The target is a carrier domain-containing protein from Actinomycetes, or possibly one domain of it: MSETDNRMASETLLAWVVDECKQLGLRVTGGDDDFFEAGGTSLTAVKLIERAEREFGDDSLPADELFTDSRITDIVASIQRNTKPADAVTD

The starting antibody Fv, numbered sequentially along each chain: VH: QVQLVQSGAEVKKPGSSVKVSCKASGYTSTRYRDSWVRQAPGQGLEYLGYISSNDGYTNYNDKFKGRVTITADKSTSTAYMELSSLRSEDTAVYYCARRLRRASGEPDYVWGQGTMVTVSS VL: DVVMTQSPLSLPVTLGQPASISCRSSQSLLLFLRLGTLYWFQQRPGQSPRRLIYKVSNRYSGVPDRFSGSGSGTDFTLKISRVEAEDVGVYYCMQDFLVPYTFGQGTKLEIK

Here is the predicted structure of the unmutated complex.
């Protein structure tokens, strides 16, 4: 896995997060913005988490991470670390 | 089934450090979060911190920040918790606990057997 | 930190009778209940904790249906419809909405 592939995935996800935040009514333009400073609330945070789960799978944006590290770049990192890998768990 | 096996009991002197390991077995690991929780004798459960499997992101309880370090080795499916500057009040059973999702999508939460750490002069 | 307060701390119950354990959070969890913010764990004597309930009311696989969870906002309840001998132990609620994760003090269930 090259560093270039990781950067491109991050840029695509960044655009997705920015667009979802704008749809929720936030003043977000880029990765340095903070979700709550841009107008986010607990309600819009829950909506973003639900949208992330619909798009990327269950637990893809944990509430504890969003409320701890709320810059848009942090939200992108949170989704990346929590996106389901290819591995499987067997009983 | 996921099984978490922890390293054996330790007796330590005040001021020293302890490193407890937690090895997962029974399958190839998926995305998960490993938390460390301790229980002093006769007491309740106290959270120390966690590490995320994919990128090694850690979060520590501020009470222990500066004394606790949580690491992982994905090649061996093993997580580690190191607690430094030990005091007598650090005497406790230390647990690892893994929050994960199964391939079916079903959530799970698995606890290790615990590691007794005794701090005494 | 979110403080989780359990009551009672000691719960003697006659075998076959129901048991009810209360857990109260210092902050409302109302908006986040379906996102996995409230758990229940059981610790039998001499054993490590084991999972019972996630997201307030969902039983983990393998947990008997005599266990049920309910609640909203700041008030949550674990019920055992008919206590069995194997249910002896300490029960903990836990929140994972904010770090640090916090547990209730534990409720020791005993057969009287």
């Amino acid at each position: 896995m090259s560093e270039t592939d990781n950067r491109m995935a991050s840029e695509t996800l960044l655009a997705w997060v920015v667009d979802e935040c704008k749809q929720l009514g936030l003043r977000v333009t880029g990765g340095d913005d903070d979700f709550f400073e841009a107008g986010g609330t607990s309600l819009t945070a829950v909506k973003l988490i639900e949208r992330a789960e619909r798009e990327f799978g269950d637990d893809s944006l944990p509430a504890d991470e969003l409320f701890t590290d709320s810059r848009i770049t942090d939200i992108v990192a949170s989704i990346q670390r929590n996106t389901k890998p290819a591995d499987a768990v067997t009983d | 089934q996921v099984q978490l096996v922890q390293s054996g009991a330790e007796v330590k002197k005040p001021g020293s450090s302890v490193k407890v390991s937690c090895k997962a077995s029974g399958y190839t690991s998926t995305r998960y979060r490993d938390s460390w929780v301790r229980q002093a004798p006769g007491q309740g459960l106290e959270y120390l911190g966690y590490i995320s499997s994919n990128d090694g992101y850690t979060n520590y309880n501020d009470k222990f920040k500066g004394r606790v370090t949580i690491t992982a080795d994905k090649s061996t499916s093993t997580a580690y918790m190191e607690l430094s500057s030990l005091r007598s009040e650090d005497t406790a059973v230390y647990y690892c606990a893994r929050r994960l999702r199964r391939a079916s999508g079903e959530p799970d939460y698995v606890w290790g057997q615990g590691t007794m750490v005794t701090v005494s002069s | 930190d979110v403080v989780m307060t359990q009551s009672p701390l000691s719960l003697p119950v006659t075998l076959g009778q129901p048991a009810s354990i209360s857990c109260r959070s210092s902050q409302s969890l109302l908006l986040f209940l379906r996102l996995g913010t409230l758990y229940w764990f059981q610790q039998r004597p001499g054993q490590s904790p084991r999972r019972l309930i996630y997201k307030v009311s969902n039983r983990y696989s393998g947990v008997p249906d005599r266990f049920s969870g309910s609640g909203s906002g700041t008030d949550f309840t674990l019920k055992i419809s008919r206590v069995e001998a194997e249910d002896v132990g300490v029960y903990y609620c836990m929140q994972d909405f904010l770090v640090p994760y916090t547990f209730g003090q534990g409720t020791k269930l005993e057969i009287k």

All structures and binding outcomes here are predictions, untested by experiment.

The first trial combined heavy Ser29→Phe + heavy Glu106→Arg + light Arg34→Tyr. Ser29 had grazed target Asp87, Glu106 had no steady partner, and Arg34 had formed a salt bridge with target Glu50. The variant was predicted to bind about as tightly as the starting design, which was kept. Phe29 rested against target Val89 and Arg106 paired with target Asp91, but Tyr34 only brushed Glu50, and heavy Arg101 lost its salt bridges. The gains and losses may have cancelled.

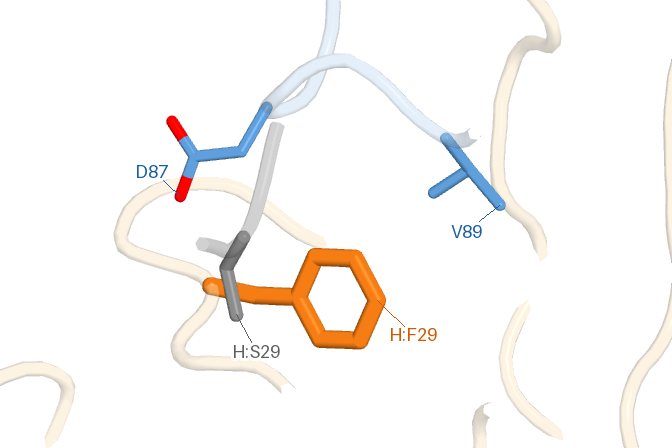
Heavy Ser29→Phe near target Asp87 and Val89, with the old side chain gray, the new one orange and target residues blue. These views use one predicted model apiece and draw its polar contacts as dashes; a bond that most other predictions lack is treated as absent in the text.

Next came heavy Asp55→Lys + light Arg34→Tyr, replacing the salt-bridge partners of target Arg81 and Glu50, respectively. In this binder, the pair sharply reduced predicted binding. No reliable bound structure emerged. Since Tyr34 had been tolerated in the first combination, the likelier cause was Lys55, which would bring a positive charge up against Arg81.

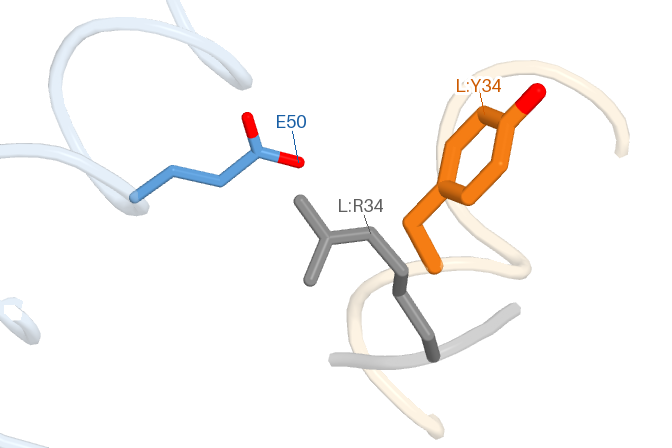
Light Arg34→Tyr beside target Glu50, with the variant overlaid on the earlier design's pose.

Heavy Arg33→Leu replaced a side chain that bridged to both Asp64 and Glu65 on a target helix. Modelled target engagement fell far below that of the starting design, and the antibody could not be placed with confidence. Leucine offers neither charge nor side-chain hydrogen bonds, so it probably left these neighboring acids poorly compensated.

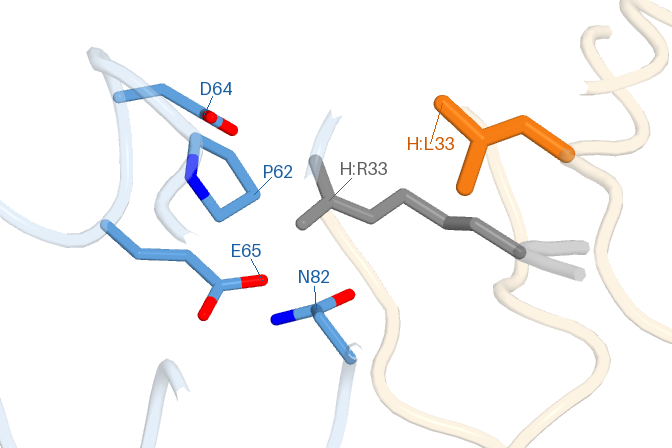
Heavy Arg33→Leu with target Pro62, Asp64, Glu65 and Asn82.

The fourth trial was heavy Arg31→Ser. This CDR-H1 arginine had lain along target residues Asn82 through Pro85, hydrogen bonding to the backbone of Asn82 and Thr83. The variant was predicted to bind more tightly and became the best design so far. Ser31 merely grazed target Lys84, while heavy Arg99 gained a salt bridge to target Asp59 and heavy Arg101 lost its bridges to target Asp58 and Asp59. These contacts do not readily explain the gain, though removing bulk and positive charge near Lys84 may have helped.

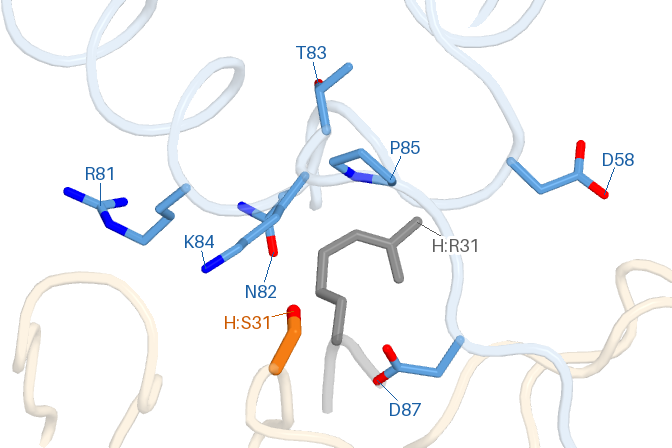
Heavy Arg31→Ser beside the target stretch from Arg81 to Pro85, with Asp58 and Asp87.

With Ser31 carried forward, heavy Asp55→Asn changed the residue that leaned on target Arg81 and paired with its charge. The mutation greatly reduced expected binding, leaving no dependable model of the complex. Asparagine is nearly the same shape as aspartate but neutral. Together with the earlier lysine variant, this suggested that the negative charge itself mattered.

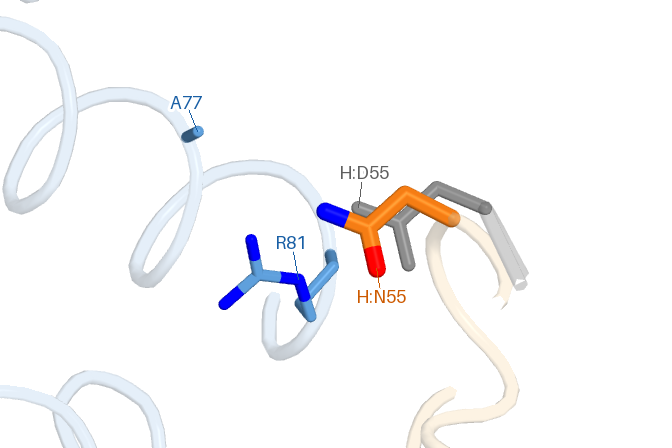
Heavy Asp55→Asn near target Ala77 and Arg81, with the variant superimposed on the earlier design's pose.

The sixth trial paired heavy Arg33→Phe + light Leu31→Tyr. Arg33 had engaged target Asp64 and Glu65, and Leu31 had rested on target Ser42 and Leu43. Computed engagement dropped steeply relative to the best design so far, and the bound arrangement became uncertain. Tyr31 was not tested alone, but the result echoed the leucine at heavy position 33: an aromatic ring was presumably no better a partner for two carboxylates.

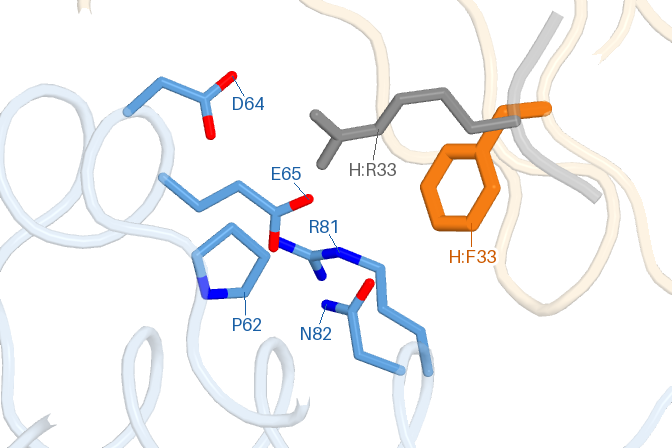
Heavy Arg33→Phe among target Pro62, Asp64, Glu65, Arg81 and Asn82.

Heavy Tyr57→Arg replaced a CDR-H2 ring that sat against target Glu65, Asp69 and Arg81 and hydrogen bonded to Asp69. The variant was predicted to bind far less tightly than the best design so far, with no convincing binding geometry. The nearby acids might seem to invite an arginine, but it would also face Arg81, and it probably could not reproduce the tyrosine's packing.

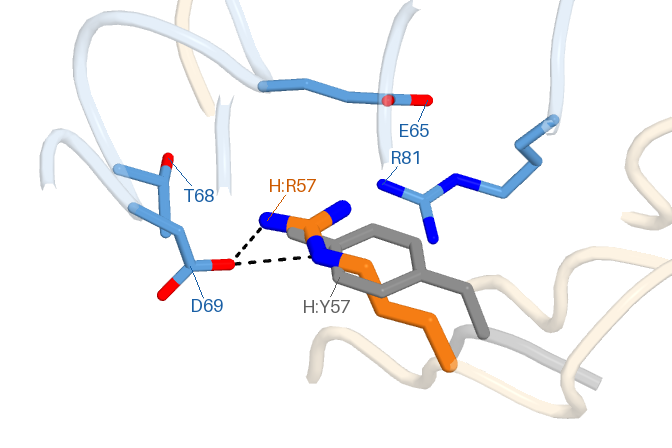
Heavy Tyr57→Arg with target Glu65, Thr68, Asp69 and Arg81.

Light Phe32→Gly took away a CDR-L1 ring that touched target Ser42, Val46 and Phe67. This left predicted binding essentially unaltered, and the mutation was not carried forward. Gly32 made no lasting contact, but its light-chain neighbors adjusted: Leu31 picked up target Val46, Arg34 switched its salt bridge from target Glu50 to Glu53, and Leu35 let go of target Ile49. The loop seemed able to make up for the missing ring.

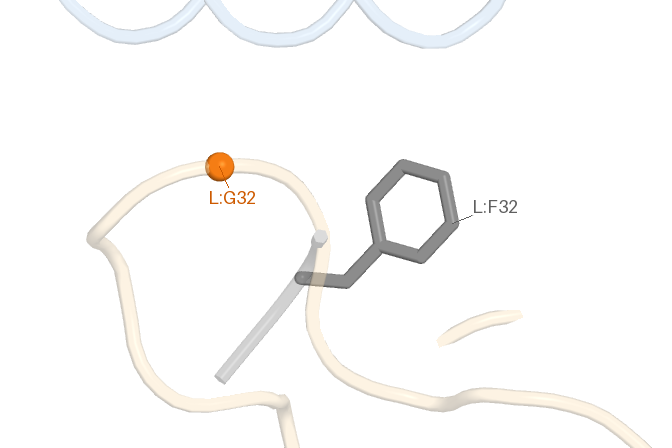
Light Phe32→Gly, with the earlier binder overlaid on the new pose and no target residue near enough to draw.

The ninth trial was heavy Ser29→Glu + heavy Arg101→Leu. In the best design so far, Ser29 lay against target Asp87, and Arg101 hydrogen bonded to the backbone of target Asn82. Modelled target engagement was reduced. The antibody shifted on the target, with Glu29 brushing target Lys84 and Leu101 meeting that lysine through packing and a backbone hydrogen bond. Heavy Tyr50 also lost its hydrogen bond to target Asp64. Repulsion between Glu29 and Asp87 may have contributed, but the two mutations could not be separated.

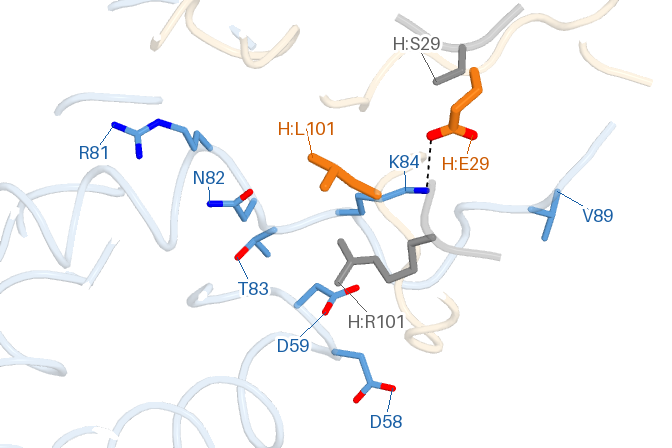
Heavy Arg101→Leu and heavy Ser29→Glu near target Asp58, Asp59, Arg81 through Lys84, and Val89.

Heavy Ser52→Phe + heavy Arg99→Leu followed. Ser52 had just reached target Arg81, while Arg99 had formed a salt bridge with target Asp59. This variant was expected to bind much less tightly, and it yielded no trustworthy complex. A bulky ring at position 52 could have crowded the CDR-H2 contacts around Arg81, and leucine could not pair with Asp59. Either change, or both, may have been responsible.

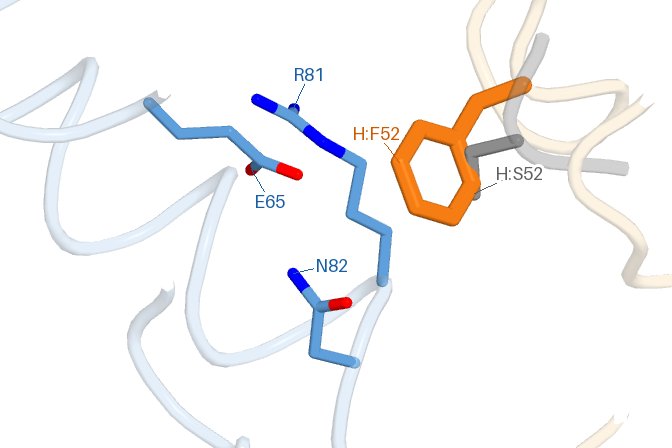
Heavy Ser52→Phe next to target Glu65, Arg81 and Asn82.

The next trial joined heavy Ser29→Phe + heavy Tyr57→Arg + light Val99→Ala. Ser29 had contacted target Asp87, Tyr57 had spanned target Glu65, Asp69 and Arg81, and Val99 had leaned on target Asp64. Together the mutations cut predicted binding severely, and no clear placement of the antibody emerged. Phe29 had been tolerated in the first combination, whereas Arg57 had been damaging alone, making it the likeliest cause. The effect of Ala99 remained unknown.

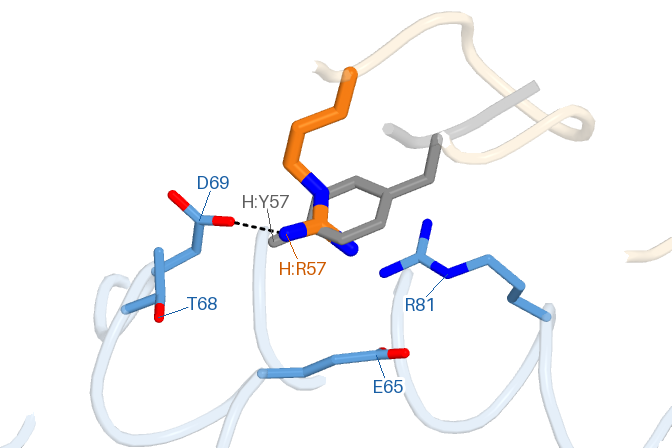
Heavy Tyr57→Arg, one of this variant's three mutations, beside target Glu65, Thr68, Asp69 and Arg81.

The twelfth trial was heavy Ser29→Glu + heavy Tyr57→Arg + light Arg34→Tyr. It changed the same two heavy-chain contacts along with the light chain's salt bridge to target Glu50. Computed engagement was far below that of the best design so far, and the model was too uncertain to read contacts from. Arg57 was probably enough to explain this, and neither set of accompanying mutations had rescued it.

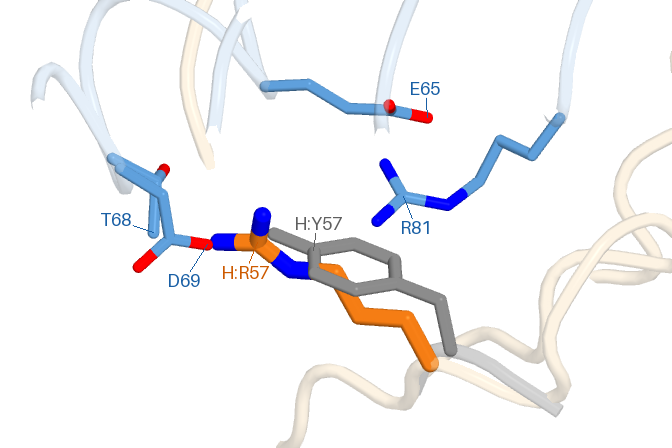
Heavy Tyr57→Arg near target Glu65, Thr68, Asp69 and Arg81, with the variant placed on the earlier design's pose.

Heavy Ser29→Leu + light Phe97→Leu put a leucine in each chain. Ser29 had touched target Asp87, while Phe97 had covered target Ala63 and Phe67 and shared a backbone hydrogen bond with target Asp64. The variant was predicted to bind more tightly and became the best design so far. Leu97 gave up Ala63 but kept Phe67 and the backbone bond. Leu29 only skimmed target Asp87 and Val89, yet its neighbors, heavy Thr30 and Ser31, gained hydrogen bonds to Asp87. A better-seated CDR-H1 may have outweighed the loss of heavy Arg99's bridge to target Asp59, though neither leucine could be credited alone.

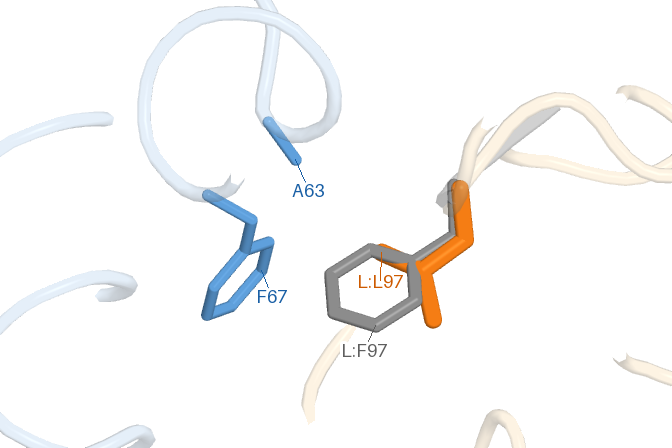
Light Phe97→Leu alongside target Ala63 and Phe67.

With both leucines retained, the next trial added heavy Arg101→Gln + light Phe32→Ile + light Tyr101→His. By this point, heavy Arg101 paired with target Asp59, Phe32 rested on target Val46, and light Tyr101 both pressed against and hydrogen bonded to target Asp64. The combination boosted predicted binding, and all three mutations were kept. Heavy Gln101 made a backbone-to-backbone hydrogen bond with target Ala86, light His101 preserved the bond to Asp64, and Ile32 had no consistent partner. The new link to the target's tail may have helped, but heavy Ser31, Tyr50 and Asn59 lost hydrogen bonds, so the contacts only partly explained the gain.

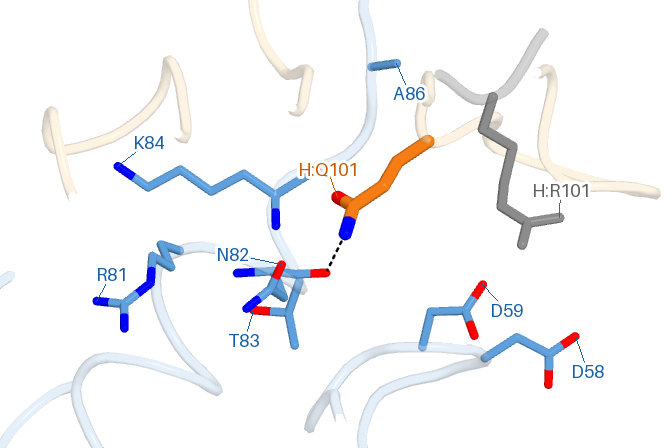
Heavy Arg101→Gln with target Asp58, Asp59, Arg81 through Lys84, and Ala86.

Heavy Arg33→Gln + heavy Tyr57→His was then tried on that design. Arg33 still bridged target Asp64 and Glu65, and Tyr57 still lay across target Glu65, Asp69 and Arg81. Modelled engagement was greatly reduced. His57 hydrogen bonded to Asp69 and Arg81 and stayed against the arginine, but it no longer packed against the acids, and Gln33 scarcely reached Glu65. As with leucine and phenylalanine at position 33, the missing positive charge was a likely cause, although His57 may have added to the loss.

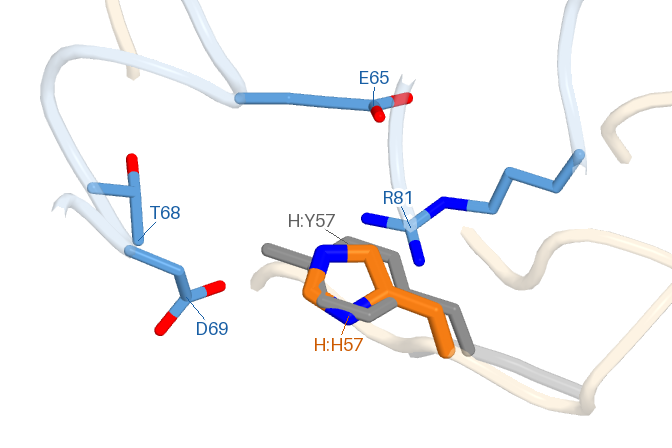
Heavy Tyr57→His facing target Glu65, Thr68, Asp69 and Arg81.

The best design overall came from the fourteenth trial and was predicted to bind far better than the start, with a confidently modelled interface. It carried heavy Ser29→Leu + heavy Arg31→Ser + heavy Arg101→Gln + light Phe32→Ile + light Phe97→Leu + light Tyr101→His.

Its sequence: VH: QVQLVQSGAEVKKPGSSVKVSCKASGYTLTSYRDSWVRQAPGQGLEYLGYISSNDGYTNYNDKFKGRVTITADKSTSTAYMELSSLRSEDTAVYYCARRLQRASGEPDYVWGQGTMVTVSS VL: DVVMTQSPLSLPVTLGQPASISCRSSQSLLLILRLGTLYWFQQRPGQSPRRLIYKVSNRYSGVPDRFSGSGSGTDFTLKISRVEAEDVGVYYCMQDLLVPHTFGQGTKLEIK

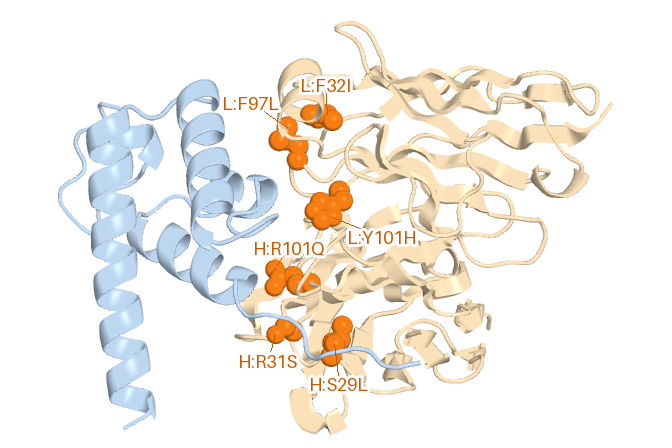
The whole final complex, with the target pale blue, the binder pale orange and the side chains that differ from the start as orange spheres.

Against this target, the predictions favored a binder built around three heavy-chain residues: a positive Arg33 for target Asp64 and Glu65, a negative Asp55 for target Arg81, and the Tyr57 ring lying across target Glu65, Asp69 and Arg81. Beside that core, the preferred design placed hydrophobic light Leu97 and Leu98 on target Phe67 and offered target Asp64 a hydrogen bond from light His101.

The surrounding loops left more room for change. Serine was favored over arginine at heavy position 31, the only gain traced to a single mutation. The successful combinations brought hydrogen bonds from heavy Thr30 and Gln101 to Asp87 and Ala86 in the target's tail, and light position 32 did not need its ring. The models argued against removing the charge at heavy position 33 or 55 and against arginine at heavy position 57. More tentatively, since these were tried only in combinations, they also disfavored glutamate at heavy position 29 and the pairing of heavy Phe52 with heavy Leu99.